A patch of helix made of valine, alanine and methionine, edged with glutamate and glutamine, poses a chemical problem: a binder has to cover the greasy parts without stranding the polar groups away from water. That is the site here, on a gammaproteobacterial elongation factor P hydroxylase, and the binder is a nanobody. No experiment stands behind what follows, as every structure and binding outcome is computed.

Target: MHAIVPPASSPCSQSSAASASSVCASMALPIELEQLISVFHAVFFEPFNTQLIAHGQEPLYSPATPSQPAKIIFSHDYFASALHEVAHWCVAGAERRKLEDYGYWYAPDGRSEDQQKEFERVEVRPQALEWIFSVAAGQPFRVSADNLAQGLGPSGAFKQAICDQAQVFCREGLPSRPAMFVEALEQAFGQSHTLNPAHYVIDAL

Starting nanobody: QVQLQESGGGLVQPGGSLRLSCAASGSTSSIIFMGWYRQPPGKQREWVATIISESLAIYADSVKGRFAISRDNAKNTVYLQMNDLKPEDTAVYYCNAFRRSGSSWGQGTQVTVSS

Predicted structure:
Amino acid sequence: MHAIVPPASSPCSQSSAASASSVCASMALPIELEQLISVFHAVFFEPFNTQLIAHGQEPLYSPATPSQPAKIIFSHDYFASALHEVAHWCVAGAERRKLEDYGYWYAPDGRSEDQQKEFERVEVRPQALEWIFSVAAGQPFRVSADNLAQGLGPSGAFKQAICDQAQVFCREGLPSRPAMFVEALEQAFGQSHTLNPAHYVIDAL
Amino acid sequence: QVQLQESGGGLVQPGGSLRLSCAASGSTSSIIFMGWYRQPPGKQREWVATIISESLAIYADSVKGRFAISRDNAKNTVYLQMNDLKPEDTAVYYCNAFRRSGSSWGQGTQVTVSS
Repeated sequence: MHAIVPPASSPCSQSSAASASSVCASMALPIELEQLISVFHAVFFEPFNTQLIAHGQEPLYSPATPSQPAKIIFSHDYFASALHEVAHWCVAGAERRKLEDYGYWYAPDGRSEDQQKEFERVEVRPQALEWIFSVAAGQPFRVSADNLAQGLGPSGAFKQAICDQAQVFCREGLPSRPAMFVEALEQAFGQSHTLNPAHYVIDAL
Repeated sequence: QVQLQESGGGLVQPGGSLRLSCAASGSTSSIIFMGWYRQPPGKQREWVATIISESLAIYADSVKGRFAISRDNAKNTVYLQMNDLKPEDTAVYYCNAFRRSGSSWGQGTQVTVSS
């Protein structure tokens, strides 16, 4: 018999939005992160039946069921972690959103060189969106490489690809969900001109 | 504290129109978004529309193309223009102000669509 450890967070019962948009938040969550979660729900809960959930042990996307909304679960209760998972959700098409997704590339002994190239290719669009969301929320952005076993940060080519993709979004516009989210983030966090390409330069990475 | 006062409800024939208003007072600088919900007789409250910004509003599928939400920032007032009303639009309509610390609700205004 092992000791029962108190949960890392309590079930949330204090939704102030519509009851279906309720988010269980830890008393320890930073105010800005609580605001981010609330903003996400104000925009996406009803039209997409999707919740953003803190306190995950690992990132997880759970598709909706007849009785529950879809859930984007992020870990570590960081603002950046939440934006990262939302960015991946925004890239996922309608068919992929019907499937569970753990949101990670797993290689128990570290990634080979070929696996790292594939990881980087897949991550360009989501991380360009994450960067744009970070600017819209007045938050810093760092490129995520997830290859710490080799002691290496993100490659220069990867950083350049993310930068180039963000520039494309500035020139051509955002897809529907990212565009909605950027506008909501600007309103909530008092930012403007998120799609100014001057934000998205290699020296900022 | 934010107080919300709805007005503009009433009895209207199918196919008719109404314009709802919601005036916000108190700590209105704390409001991030505003929107409308409704509670049909014997049913749970359901979302109708949210105005995110002057250029972005989102709507429930059941009201798209018939309802339009708008905001007058100088008056701290949000409106819901309801056109082509149907009997299933009969409900108490609630204004909602979404704030960092939680939502504020009005007391509601009755809309009845009946011949």

Numbering is sequential along each chain, with no antibody scheme. The site spans two helical stretches of the target, Gln35 to Val43 and Ser176 to Ala188, plus a loop at Glu46 to Phe48. Each trial alters the best design so far, the incumbent, and is compared with it.

## Trial 1: S53H/R100Q

The S53H/R100Q variant is predicted to bind far less strongly than the incumbent, the starting nanobody. Binder Ser53 in CDR2 hydrogen-bonds to target Glu183, while Arg100 in CDR3 bonds to target Gln35 and lies against target Ile31. Both anchors may be disturbed, but the variant has no reliable placement to inspect.

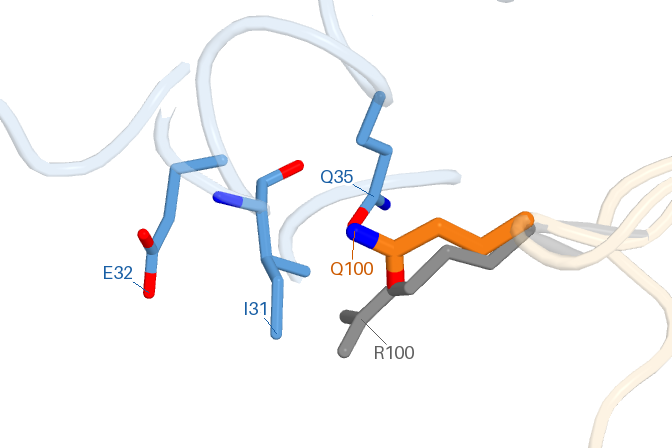
R100Q on the earlier pose near target Ile31, Glu32 and Gln35, with the old side chain gray, the new one orange and target residues blue. These views use one predicted model apiece and draw its polar contacts as dashes; the text goes by what most predictions agree on, which may be fewer bonds.

## Trial 2: S53G/R100Q

S53G/R100Q is also modelled as a much worse binder, with no dependable pose. Glycine removes the hydroxyl that reaches target Glu183, and glutamine is shorter than arginine and uncharged. Since both trials share R100Q, neither isolates position 53.

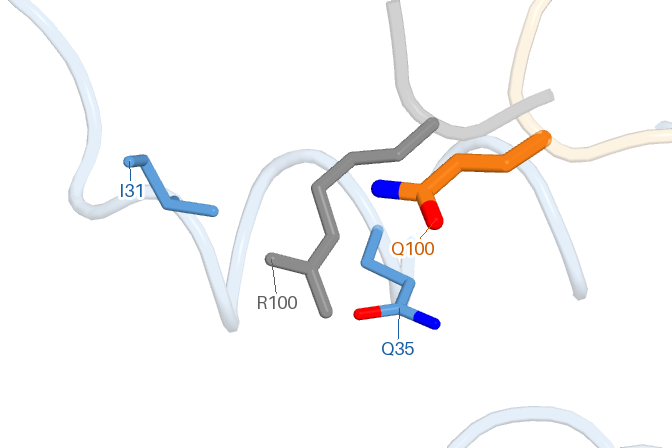
R100Q beside target Ile31 and Gln35.

## Trial 3: I52H/L56Y

With I52H/L56Y built in, the target is expected to find a far looser partner. In CDR2, Ile52 rests on target Glu183 and Ala184, and Leu56 on Met180 and Glu183. Two polar rings may fit poorly where aliphatic chains sit, though the variant's position is too uncertain to tell.

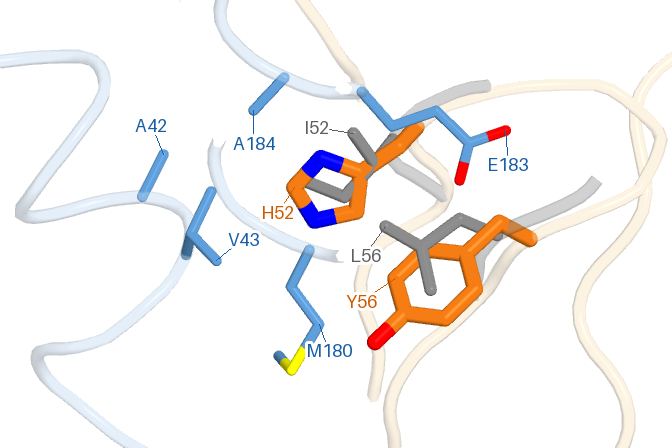
I52H/L56Y on the earlier pose, with target Met180, Glu183 and Ala184.

## Trial 4: S29F/I52L

For predicted binding, S29F/I52L is severely detrimental. Ser29 in CDR1 has no lasting target contact, and leucine keeps the size of binder Ile52 while moving its branch. Either that shape change or the new ring could matter, and no clear pose emerges.

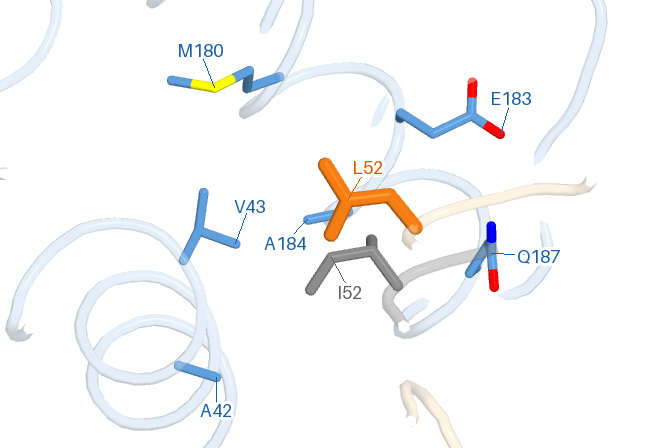
I52L near target Met180, Glu183 and Ala184.

## Trial 5: T50S/S103I

With T50S/S103I, binding is expected to drop sharply. Thr50 in CDR2 only grazes target Ala42, and Ser103 in CDR3 makes no stable contact. The contacts do not explain why the model can no longer place this variant.

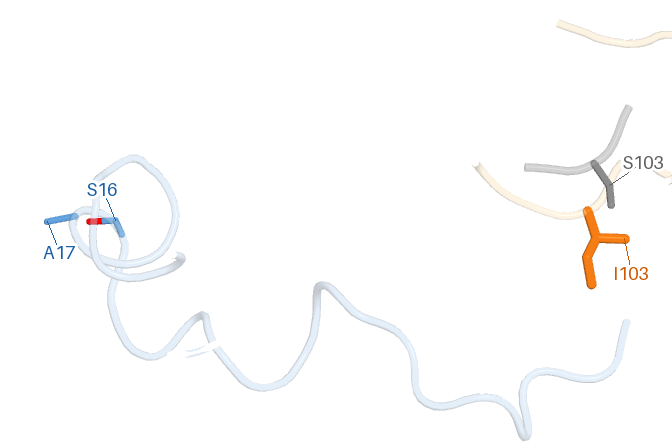
S103I near target Ser16 and Ala17.

## Trial 6: I52A/S103G

Set against the incumbent, I52A/S103G is a far weaker binder in the model and finds no settled pose. Alanine removes most of the side chain that covers target Glu183 and Ala184, while glycine may loosen CDR3.

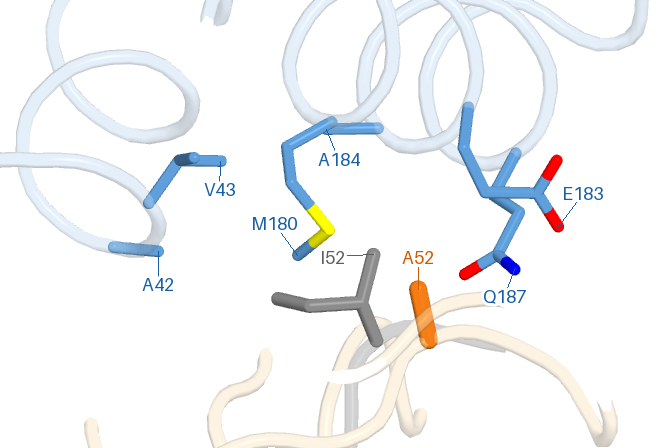
I52A near target Val43, Glu183 and Ala184.

## Trial 7: I32R/S55R

The I32R/S55R variant is predicted to bind much less strongly. Ile32 in CDR1 touches target Gln35 and Ala188, and Ser55 in CDR2 hydrogen-bonds to Glu183. Arginine could in principle pair with that glutamate, but no trustworthy pose appears, perhaps because two long, charged chains are hard to accommodate.

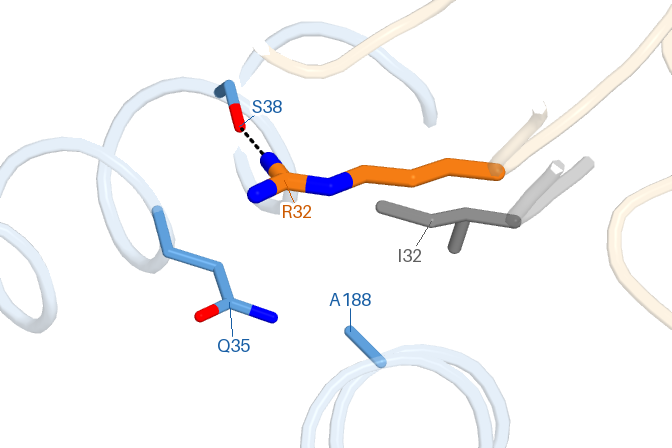
I32R near target Gln35, Ser38 and Ala188.

## Trial 8: S53D/A57T

S53D/A57T comes out as a far worse predicted binder, without a well-defined pose. Aspartate replaces the hydroxyl bonded to target Glu183 with a like charge, so repulsion is plausible. Ala57 in CDR2 has no regular contact to lose.

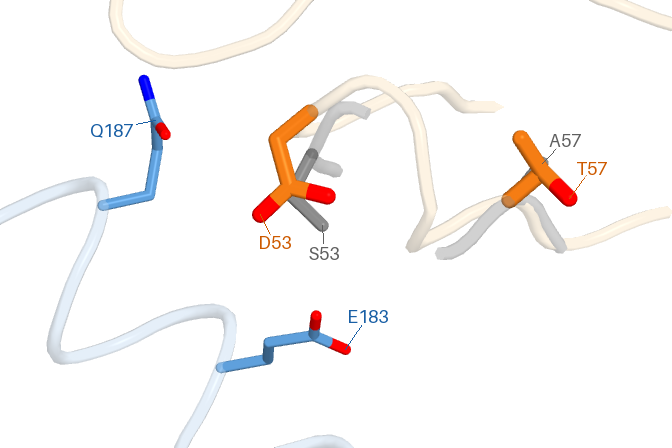
S53D/A57T on the earlier pose, with target Glu183 and Gln187.

## Trial 9: I52V/R100L

Given I52V/R100L, the target is expected to find a tighter partner, and this variant becomes the incumbent. Leu100 gives up arginine's hydrogen bond and instead nestles against target Gln35 and Ala188, while Val52 keeps Glu183 but leaves Ala184.

The pose shifts: binder Phe33 gains target Val43, Leu56 gains Ala179, Ile58 gains Pro47, and Ser53 loses its bond to Glu183. Nonpolar contact seems to outweigh the lost bonds, though neither swap can claim the gain alone.

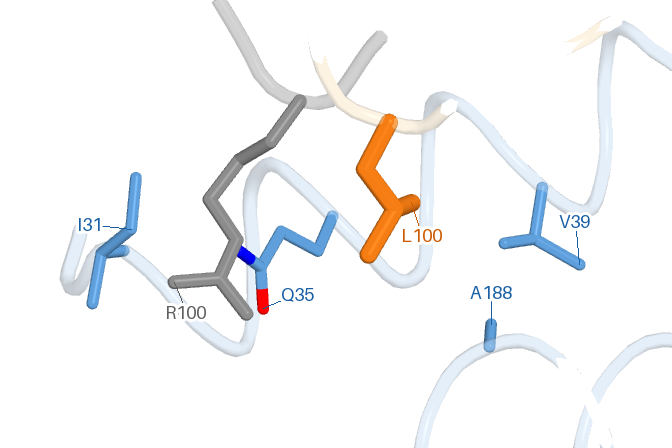
R100L among target Ile31, Gln35, Val39 and Ala188.

## Trial 10: I32T/V52F

I32T/V52F is strongly detrimental to modelled binding. In a shifted pose, binder Thr32 keeps target Ala184 and Gln187 but loses Ala188, while Phe52 adds Val43 and Met180 to its Glu183 contact. The ring may displace the binder, or the smaller, polar threonine may cover the helix less well.

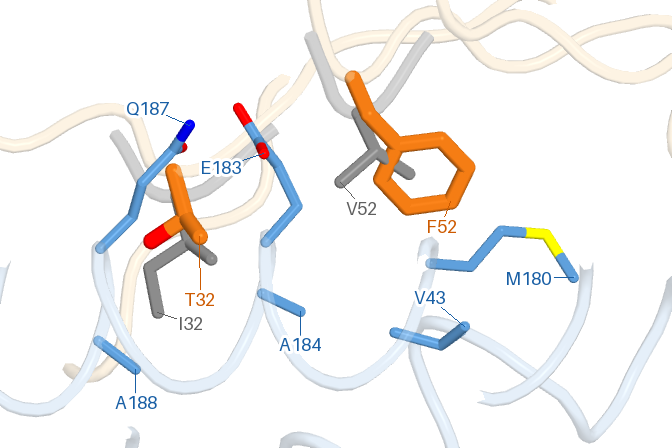
I32T/V52F with target Val43, Met180, Glu183 and Ala188.

## Trial 11: V52I/I58E

With V52I/I58E, binding is expected to increase, and both swaps carry forward. The binder moves again, taking the restored Ile52 from target Glu183 to Ser176, Ala179 and Met180. Glu58 in CDR2 leaves target Pro47 and Met180, keeps Phe48 and hydrogen-bonds to Ser176, whose hydroxyl suits a carboxylate. The backbone of binder Ser30 also bonds to target Gln187, so the gain may reflect the whole rearrangement.

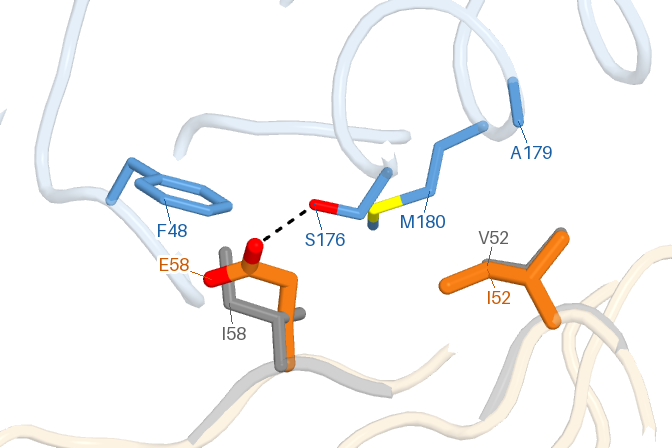
V52I/I58E with target Phe48, Ser176, Ala179 and Met180, the old binder laid onto the new pose.

## Trial 12: L56V/L100R

Against the new incumbent, L56V/L100R is a much weaker predicted binder and cannot be placed reliably. Valine shortens the side chain lying on target Pro175 and Ser176, and arginine puts a charge where Leu100 meets Gln187 and Ala188. That fits a preference for leucine at 100 without isolating it.

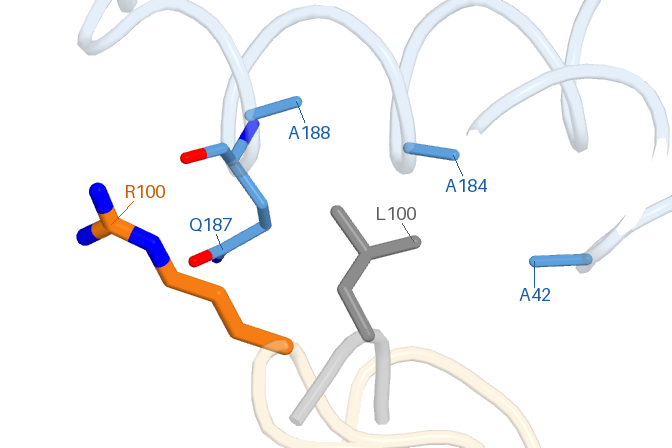
L100R near target Ala184, Gln187 and Ala188.

## Trial 13: F33V/S103H

The F33V/S103H variant is predicted to bind more strongly and takes over as incumbent. In CDR1, Phe33 lies on target Val43 and Met180, whereas Val33 sits against Ala42. His103, like the serine, has no consistent target contact.

Removing the ring may let the binder reseat: Ile52 picks up target Val43, Ile32 regains Ala188, and framework Trp47 meets Glu46. The gain comes despite losing the Ser30 backbone bond and a salt bridge from binder Arg45 to target Glu46. A contribution from His103 cannot be excluded.

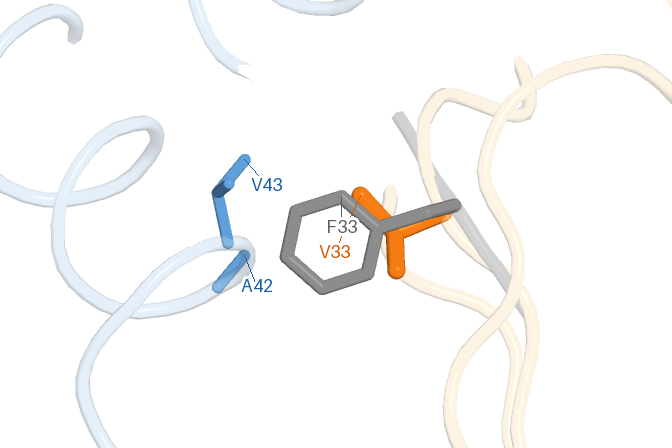
F33V beside target Ala42 and Val43, the old binder laid onto the new pose.

## Trial 14: S30A/F98V

S30A/F98V is modelled as a worse binder than the incumbent. Phe98 in CDR3 spans target Ser38, Val39 and Ala42, but valine reaches only Ala42. Position 30 has no steady contact in either design, so the uncovered helix is the likelier cause.

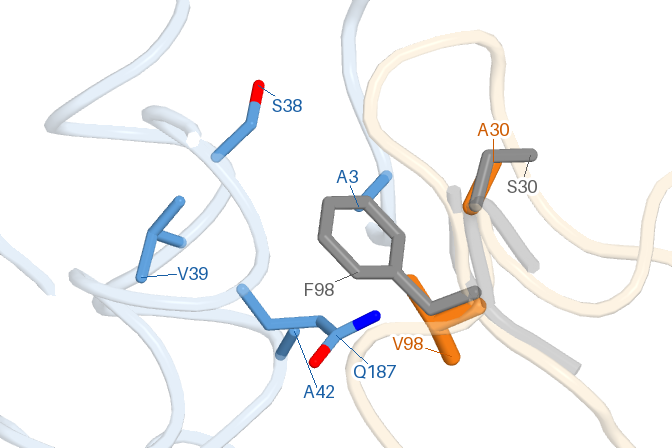
S30A/F98V with target Ser38, Val39, Ala42 and Gln187.

## Trial 15: I52R/S53H

With I52R/S53H, the target is expected to find a far looser partner, and no convincing pose remains. Binder Ile52 now contacts target Val43, Met180 and Glu183, with Ser53 against Glu183. Arginine's charge probably suits that largely greasy spot badly, and histidine may add crowding.

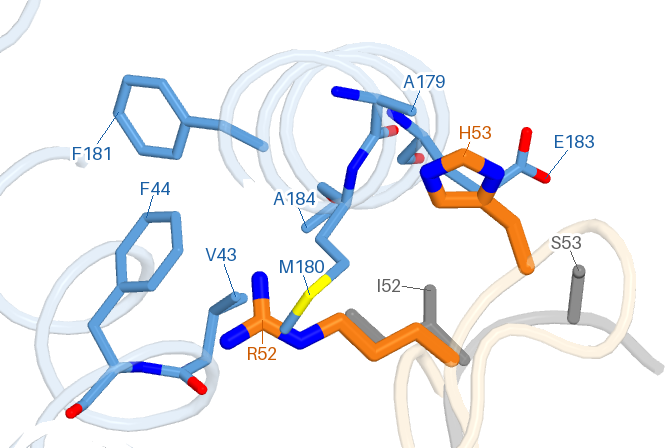
I52R/S53H on the earlier pose, with target Val43, Met180 and Glu183.

## Trial 16: L56I/E58I

For predicted binding, L56I/E58I is about neutral, so the incumbent stays. Despite a shift in pose, Ile56 keeps leucine's contacts with target Met180 and Glu183, and Ile58 keeps glutamate's with Pro47 and Met180. Glu58 no longer bonds to Ser176 in the incumbent, which may be why its charge appears dispensable.

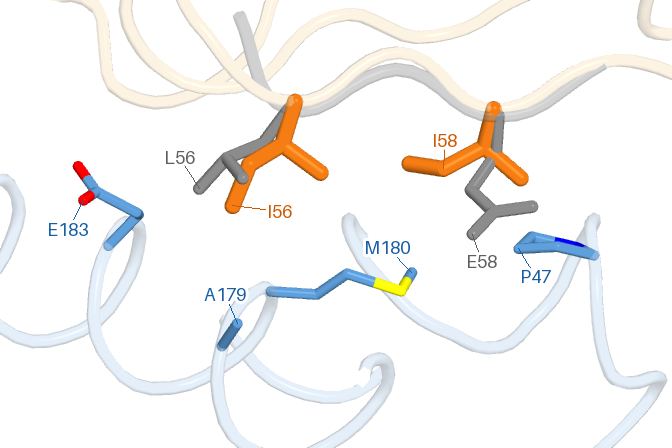
L56I/E58I with target Pro47, Met180 and Glu183, the old binder laid onto the new pose.

## What the target wants

The best design is the one from trial 13, carrying F33V/I58E/R100L/S103H. It is predicted to bind far better than the start, with a confidently modelled interface.

Final nanobody: QVQLQESGGGLVQPGGSLRLSCAASGSTSSIIVMGWYRQPPGKQREWVATIISESLAEYADSVKGRFAISRDNAKNTVYLQMNDLKPEDTAVYYCNAFRLSGHSWGQGTQVTVSS

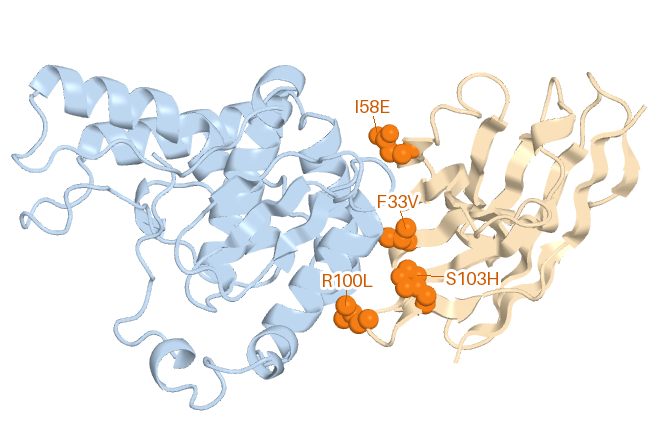
The final complex, with the target pale blue, the binder pale orange and side chains that differ from the start as orange spheres.

The predictions favor well-fitted nonpolar side chains across both helices, though paired swaps leave each preference an inference. On the binder, that means Ile32 against target Ala184, Gln187 and Ala188, a compact Val33 on Ala42, a broad Phe98 over Ser38, Val39 and Ala42, and Leu100 on Gln35 and Ala188. CDR2 wants isoleucine or perhaps valine at 52, by target Val43, Met180 and Glu183, and leucine or isoleucine at 56. Position 58 accepts glutamate or isoleucine.

Around that core, binder Tyr37 and Trp47 meet the target's Glu46 loop, Ser53 touches Glu183, and the Ser29 backbone bonds to Gln187. The predictions argue against rings, charge or alanine at 52, polar residues at 32, replacing Ser53, shrinking Phe98 and returning arginine to 100. They also suggest that a single hydrogen bond or salt bridge is worth giving up for a better overall fit.